User: The target is a nuclease-like protein from Actinomycetes.

Target sequence: MKTDERAWRIGADGEQAVAAQLAKLGPEWRVLHAIRVGDRGSDIDHLVIGPGGVLTVNAKHHPKASVWVGGDTFMVNGRRVPYIRNSRHEAKRAARLLTEQVGFPVTALGVIAVMGAHQGLKIKKQPEDGAVVVVQRRRISQYVRALPPRLTEREVAAIHEAARRSTTWR

Starting nanobody binder: QVQLVEYGGGSVQAGGYLRLSCVASGSKVSINLMGWYRQAPGKERELVASISSRGRTYYADSVKGRFTISRDNAKNTVYLQMNSLKPEDTAVYYCAARLDEGNGRLYWGQGTQVTVSS

Backbone model:
């Protein structure tokens, strides 16, 4: 119980650091934070909507840890964690719910933003199928701005308006 | 795991009309979105019209006001009423569907030719 405050603070610091990176994006990008999805209290840390597409961004902050990524395997200090699987499911669910509301196909990319990996971060191979990407926290804004255009201004606006409604996510 | 079969393509004079239909079969899961894409020779496939499971519709600007999409959920069928057809509407029209579950990719029909003569 006494270590819960430290773990909570580490998670909040990671989320704030990611939000700071996303704030660097230009006005053509829209960012929504802490989206509750479904009845069971699932949250998306950040939803990013802009010319390069729709992204679900979640921070993973592991100070004093070694992080290794090889395809669909994500390791923290030699232990597998389900971050890629969870990000893939989250992005797919977001895309489905947004599609229902806008009436045109929406796809989404899961982004796992890694912070802290002070004992090393190695991304040997990005996750399979292109549905999830692992990015260092400090490189998020650069990564997002480099995405090829895939959404028009009208589509971005429609997706953003749908995403703002709590009823979209239930 | 889903098969899409298009009906209703053909040739018509400019100013005429056609009605396309597409029947989805082979899946017990709900269909998130059904729609129509088209591809003219030398062009990329483009979304023409789509309709979500909640009845929300989308139309490309080039067809808005002339085409109407509708859906019969009981029959897993989508319809495209195409009025005031122009030679520029000539293309292969593809039915597409996205399932509520699965990998999130679109499933495609084989396509049906629509030809509009001036």
């Amino acid at each position: 119980m006494k270590t819960d405050e430290r773990a909570w603070r580490i998670g909040a610091d990671g989320e704030q650091a990611v939000a700071a990176q996303l704030a660097k994006l230009g006005p053509e990008w829209r960012v929504l934070h802490a989206i509750r999805v479904g009845d069971r209290g699932s949250d998306i840390d950040h939803l990013v909507i802009g010319p390069g597409g729709v992204l679900t961004v979640n921070a993973k902050h592991h100070p004093k840890a070694s992080v290794w990524v090889g395809g669909d395997t994500f390791m923290v200090n030699g232990r597998r964690v389900p971050y890629i699987r969870n990000s893939r499911h989250e992005a797919k669910r977001a895309a489905r719910l947004l599609t229902e509301q806008v009436g045109f196909p929406v796809t989404a990319l899961g982004v796992i933003a890694v912070m802290g990996a002070h004992q090393g971060l190695k991304i040997k191979k990005q996750p399979e199928d292109g549905a999830v990407v692992v990015v260092q926290r400090r490189r998020i804004s650069q990564y997002v701005r480099a995405l090829p255009p895939r959404l028009t201004e009208r589509e971005v606006a429609a997706i953003h308006e749908a995403a703002r409604r709590s009823t979209t996510w239930r | 795991q889903v098969q899409l079969v298009e009906y209703g393509g053909g040739s018509v004079q400019a100013g005429g009309y056609l009605r396309l239909s597409c029947v989805a079969s082979g899946s017990k899961v709900s269909i998130n979105l059904m729609g129509w894409y088209r591809q003219a020779p030398g062009k990329e496939r483009e979304l023409v019209a789509s309709i979500s499971s909640r009845g929300r519709t989308y139309y490309a600007d080039s067809v808005k006001g002339r085409f109407t999409i509708s859906r019969d959920n009981a029959k897993n069928t989508v319809y495209l009423q195409m009025n005031s057809l122009k030679p520029e509407d000539t293309a292969v029209y593809y039915c597409a569907a996205r399932l509520d579950e699965g990998n999130g990719r679109l499933y495609w029909g084989q396509g049906t030719q629509v030809t509009v003569s001036s």

Expert: Every structure and every effect on binding here is a computed prediction, not a measurement.

User: Do L33Y and G104Y compromise binding relative to the start?

Expert: Yes, predicted binding is far worse. Binder L33 rests against target T99, G103, F104 and P105, while binder G104 has no steady contact. The mutant has no reliable pose. Either tyrosine might crowd the interface, and the start remains the working design.

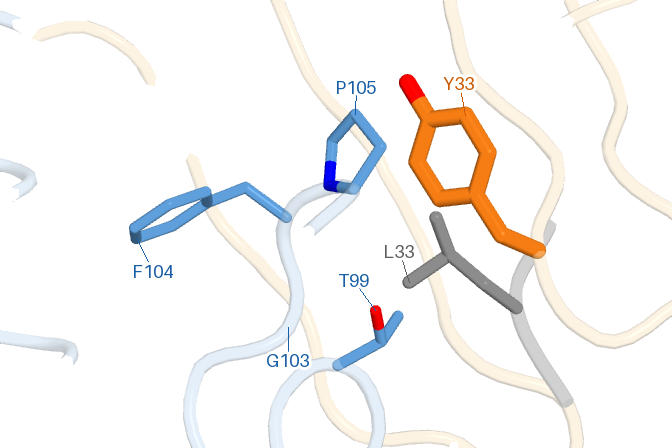
L33Y near target T99, G103, F104 and P105, with the old side chain gray, the new orange and target residues blue. Throughout, dashed lines are the polar contacts of just the one model drawn; some don't hold up in repeat predictions, and the text doesn't count them.

User: Would I regret ordering R54K with G102S?

Expert: No, predicted binding improves, and both join the working design. Binder K54 keeps arginine's salt bridge to target E100. Binder S102 only grazes target K92, where glycine made a backbone hydrogen bond, and binder R98 loses its hydrogen bond to target T99. These contacts don't explain the gain.

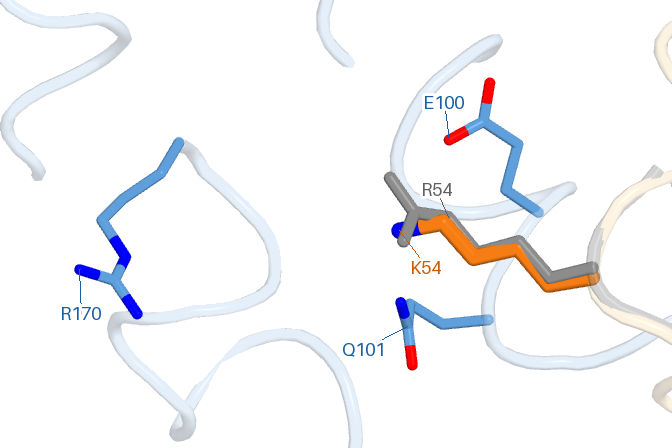
R54K near target E100, Q101 and R170.

User: Is binding lower or higher after N32D, L33S and G104Q?

Expert: Much lower, as modelled. Binder N32 touches target T99, L33 covers the patch around target F104, and G104 brushes target T107. The mutant cannot be placed confidently. Losing leucine's hydrophobic bulk is plausibly costly, but no mutation is isolated.

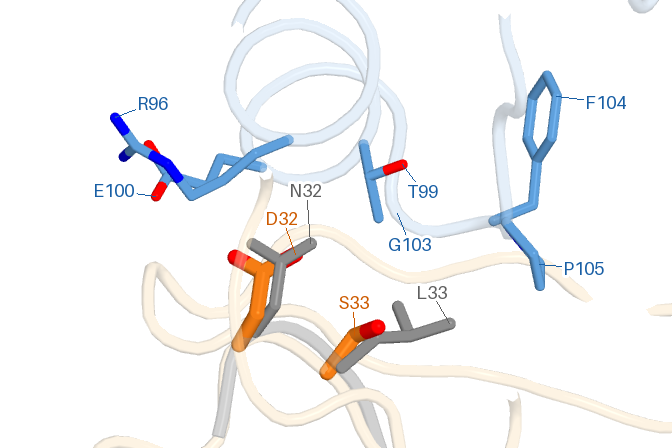
L33S and N32D overlaid on the earlier pose, near target R96, T99, E100 and F104.

User: Do Y58N and R98I compromise binding?

Expert: No, they roughly match the working design in prediction, so it stays unchanged. Binder N58 still contacts target F104. Binder I98 trades arginine's hydrogen bond to the target V106 backbone for packing against P105, suggesting that arginine is replaceable.

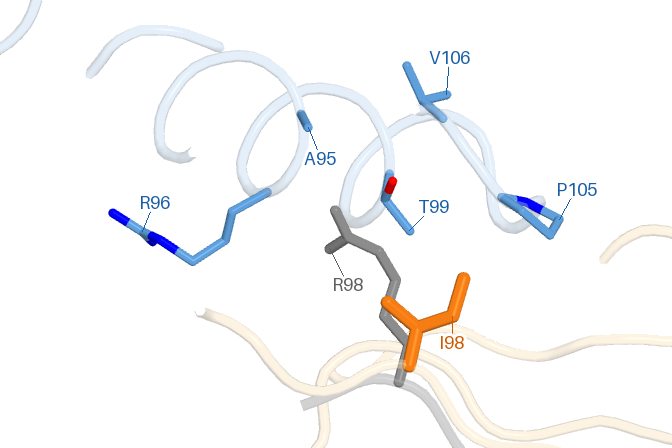
R98I near target T99, P105 and V106.

User: Would I regret ordering K54D with G104I?

Expert: Probably; predicted binding gets far worse, with no dependable pose. Binder K54 pairs with target E100, which aspartate would likely repel. Isoleucine might also fit poorly where binder G104 skims target T107.

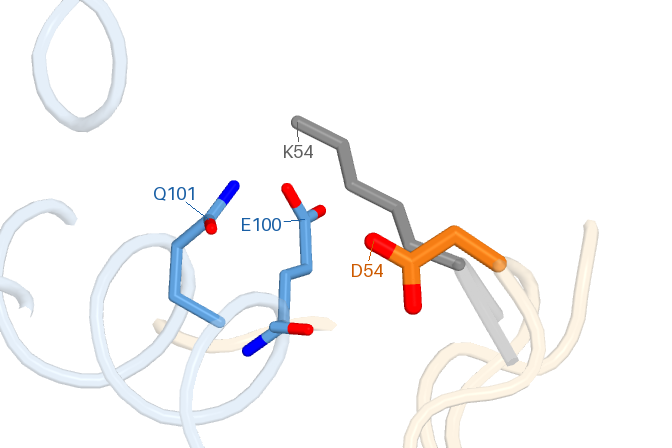
K54D overlaid on the earlier pose, near target E100 and Q101.

User: Is binding lower or higher after Y58D alone?

Expert: Far lower, by prediction. Binder Y58 lies against target F104, and with aspartate no convincing pose emerges. Similarly sized asparagine is tolerated alongside R98I, so the likely problem is negative charge beside a hydrophobic ring.

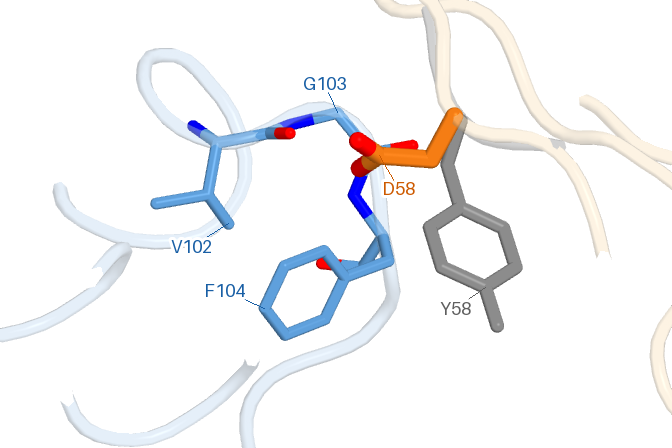
Y58D overlaid on the earlier pose, near target V102, G103 and F104.

User: Does E101D compromise binding?

Expert: No, it's a predicted improvement and enters the working design. Either acid at binder position 101 scarcely reaches target K92. Meanwhile, binder R98 regains packing on target A95 and its hydrogen bond to T99, so the shorter side chain may help indirectly, by letting the CDR3 loop settle differently.

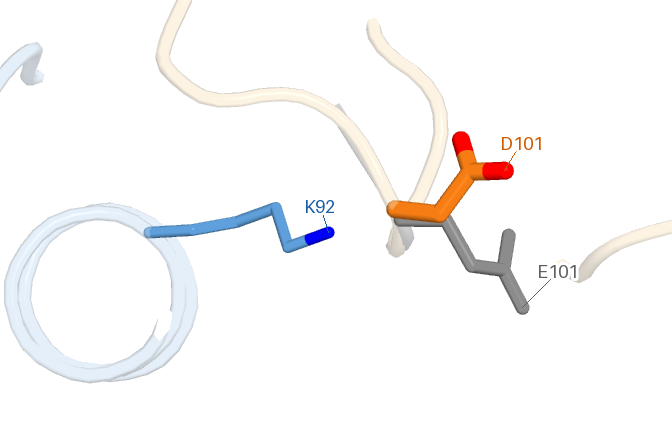
E101D near target K92.

User: Would I regret ordering N32I, R56N and N103P?

Expert: Not really; expected binding is about unchanged, and none is adopted. Binder I32 touches target R96 and E100 instead of R96 and T99. N56 loses the hydrogen bond to target Q101's side chain but bonds to the E100 and Q101 backbones. P103 stays against target K92 but drops the bond to A108's backbone. A salt bridge forms from binder D100 to target R96 as that from binder K54 to target E100 disappears, so gains and losses may cancel.

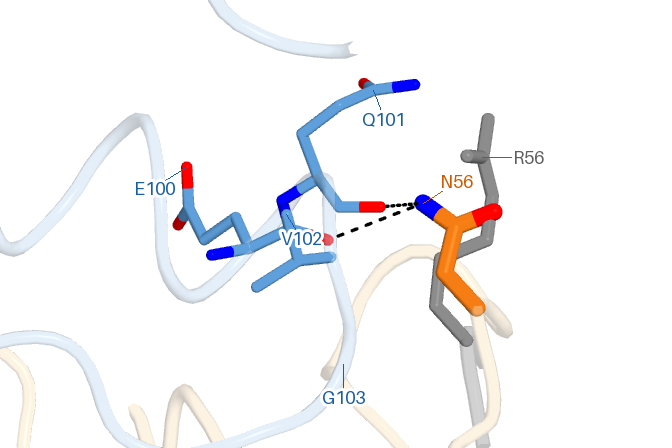
R56N near target E100, Q101, V102 and G103.

User: Is binding lower or higher after S53T, Y58L and G104L?

Expert: Much lower in the prediction, with no trustworthy pose. Beforehand, binder Y58 contacts target F104, S53 grazes target E100, and G104 skims target V106 and T107. Every mutant replacing binder G104 so far fares badly, hinting that the loop needs glycine's small size or flexibility, though each carries other mutations.

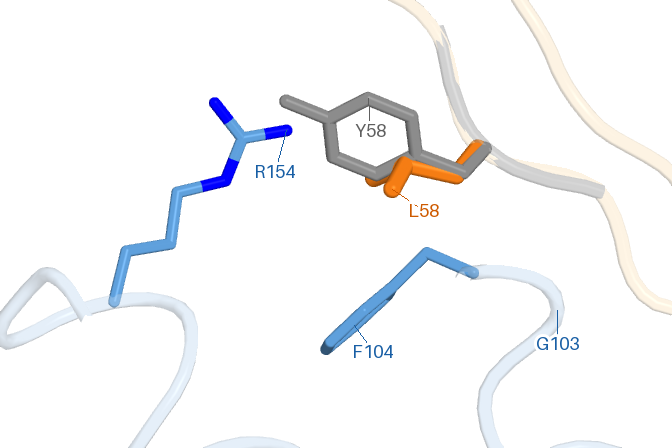
Y58L overlaid on the earlier pose, near target G103, F104 and R154.

User: Do S52R and R56Q compromise binding?

Expert: Yes, modelled binding falls sharply, and the pose becomes uncertain. In the working design, binder S52 hydrogen-bonds to target E100's backbone, and R56 to target Q101. Since position 56 accepts asparagine in another mutant, I suspect that arginine is too large for serine's place.

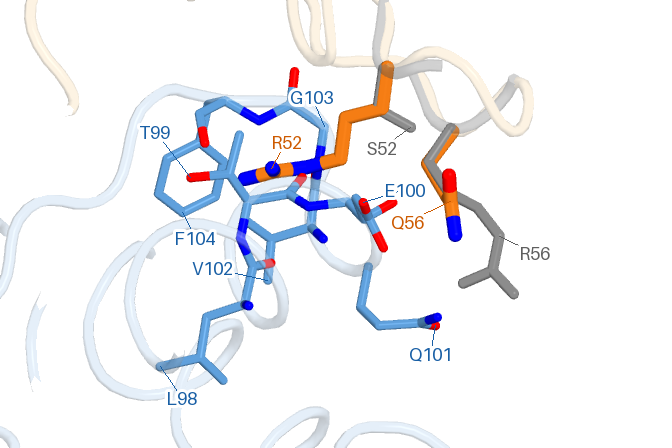
S52R and R56Q overlaid on the earlier pose, near target E100, Q101 and their neighbors.

User: Would I regret ordering V29S with S30R?

Expert: Not really; predicted binding is much the same, and the working design stands. Neither original binder residue contacts the target steadily, nor does S29, while R30 approaches the likewise positive target R96. Binder N32 gains a hydrogen bond to target E100, perhaps offsetting contacts that binder R98 loses with target A95 and T99.

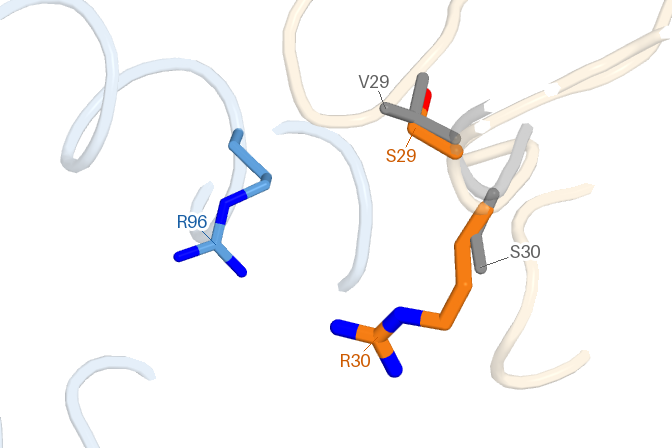
V29S and S30R with target R96.

User: Is binding lower or higher after S52T and Y58F?

Expert: Lower, as computed. Binder T52 hydrogen-bonds to target E100's side chain instead of its backbone, while F58 keeps target F104 and adds G103. Binder K54 loses its salt bridge, and N32 and L33 lose some packing. Threonine's extra methyl may shift the fit, though the missing tyrosine hydroxyl could also matter.

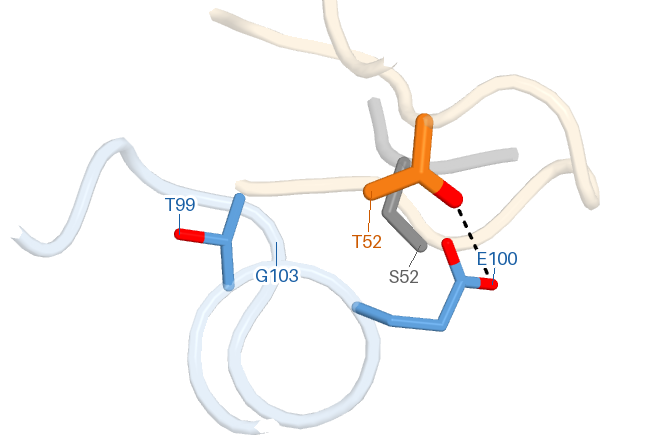
S52T near target T99, E100 and G103.

User: Do V29S, N32I and R98T compromise binding?

Expert: No, they improve predicted binding, and all are carried forward. Binder I32 adds target E100 to the packing against R96 and T99, plausibly using their nonpolar portions. S29 still has no steady contact. T98 merely brushes target P105, giving up arginine's contacts with A95, T99 and V106. Elsewhere, binder Y58 and the Y59 backbone engage target R154, and binder N103's backbone bonds to target T107. The binder may seat better overall, but no single mutation earns the credit.

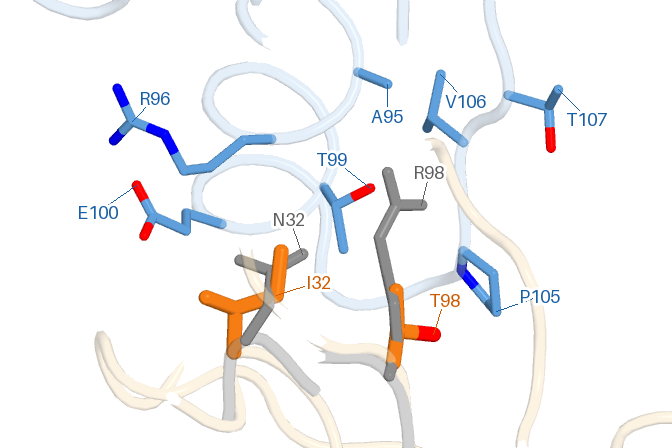
N32I and R98T near target R96, T99, E100 and P105.

User: Would I regret ordering S53K, T98F and N103M?

Expert: Probably; binding is expected to be far worse. Binder K53 loses serine's faint contact with target E100, while F98 gains packing on target T99 and P105. M103 barely reaches target K92 and forfeits asparagine's hydrogen bonds to T107 and A108. Losing those may loosen CDR3, although the other mutations could contribute.

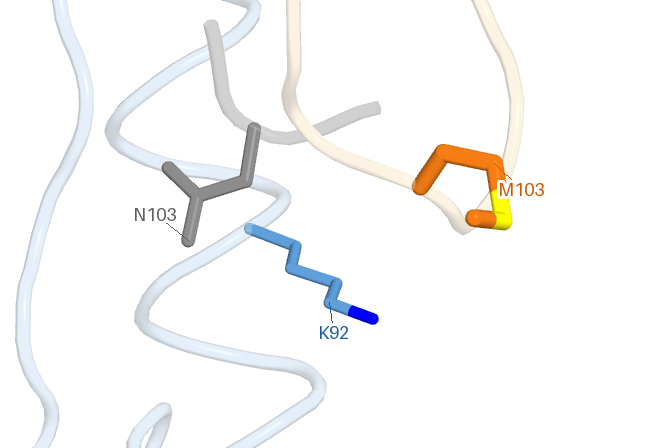
N103M near target K92, with the old binder overlaid on the new pose.

User: Is binding lower or higher after L33S alone?

Expert: Lower, according to the prediction. Binder L33 spans target T99, G103, F104 and P105, whereas serine only grazes T99 and P105. New hydrogen bonds elsewhere, to target R154 and T107, apparently cannot replace that hydrophobic packing.

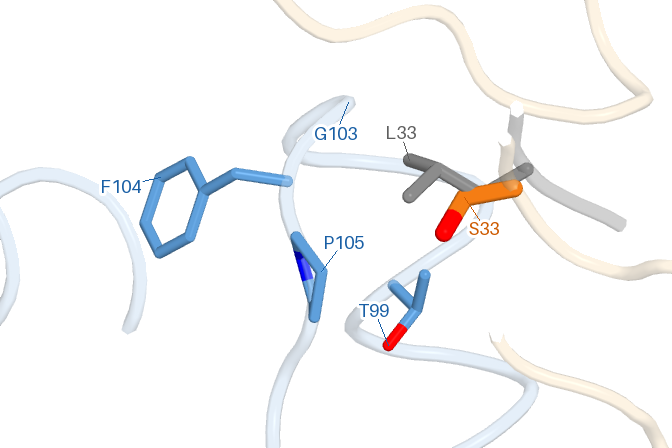
L33S near target T99, G103, F104 and P105.

User: Do L33F and S52T compromise binding?

Expert: Yes, predicted binding suffers greatly. Binder F33 keeps target G103, F104 and P105 but loses T99, and T52 loses the bond to target E100's backbone. Binder Y58 also leaves target F104 and R154, and Y59 loses its bond to R154. The added bulk may push CDR2 out of place.

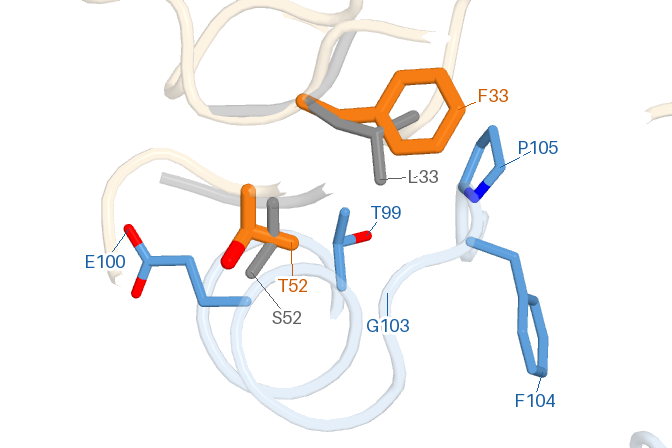
L33F and S52T near target T99, E100, F104 and P105.

User: Which design is best overall?

Expert: The one carrying V29S, N32I, R54K, R98T, E101D and G102S. It is predicted to bind far better than the start, with a confidently modelled interface.

Final sequence: QVQLVEYGGGSVQAGGYLRLSCVASGSKSSIILMGWYRQAPGKERELVASISSKGRTYYADSVKGRFTISRDNAKNTVYLQMNSLKPEDTAVYYCAATLDDSNGRLYWGQGTQVTVSS

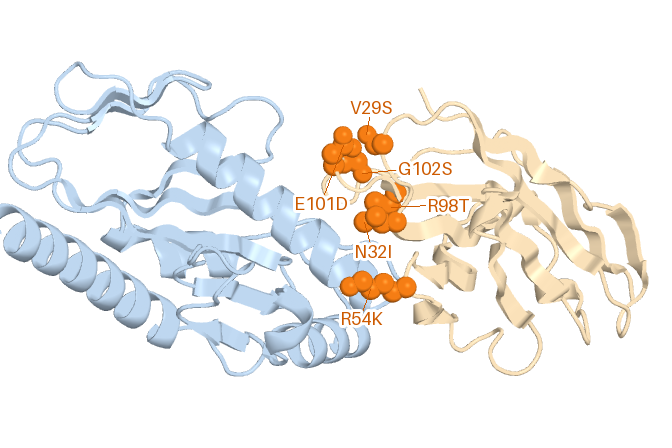
The final complex, with the target pale blue, the binder pale orange and side chains that differ from the start as orange spheres.

User: What does this target want from a binder?

Expert: The predictions favor aliphatic side chains in CDR1: leucine at binder position 33 against target T99 and the G103 to P105 loop and, less certainly, isoleucine at 32 along the target helix at R96, T99 and E100.

In CDR2, they favor a small serine at 52 bonding to target E100's backbone, a positive residue at 54 beside that acid, and tyrosine at 58 against target F104 and R154. Binder S50 bonds to target G103, and binder Y59 and D61 engage target R154, though these positions go untested.

In CDR3, they favor aspartate over glutamate at 101 and probably asparagine at 103, which bonds to target T107 and A108. Binder position 98 does not appear to need arginine.

The predictions argue most directly against aspartate at binder position 58 and serine at 33. On evidence from combined mutations only, they also disfavor aromatics at 33, larger residues at 52, an acid at 54 and replacing glycine at 104.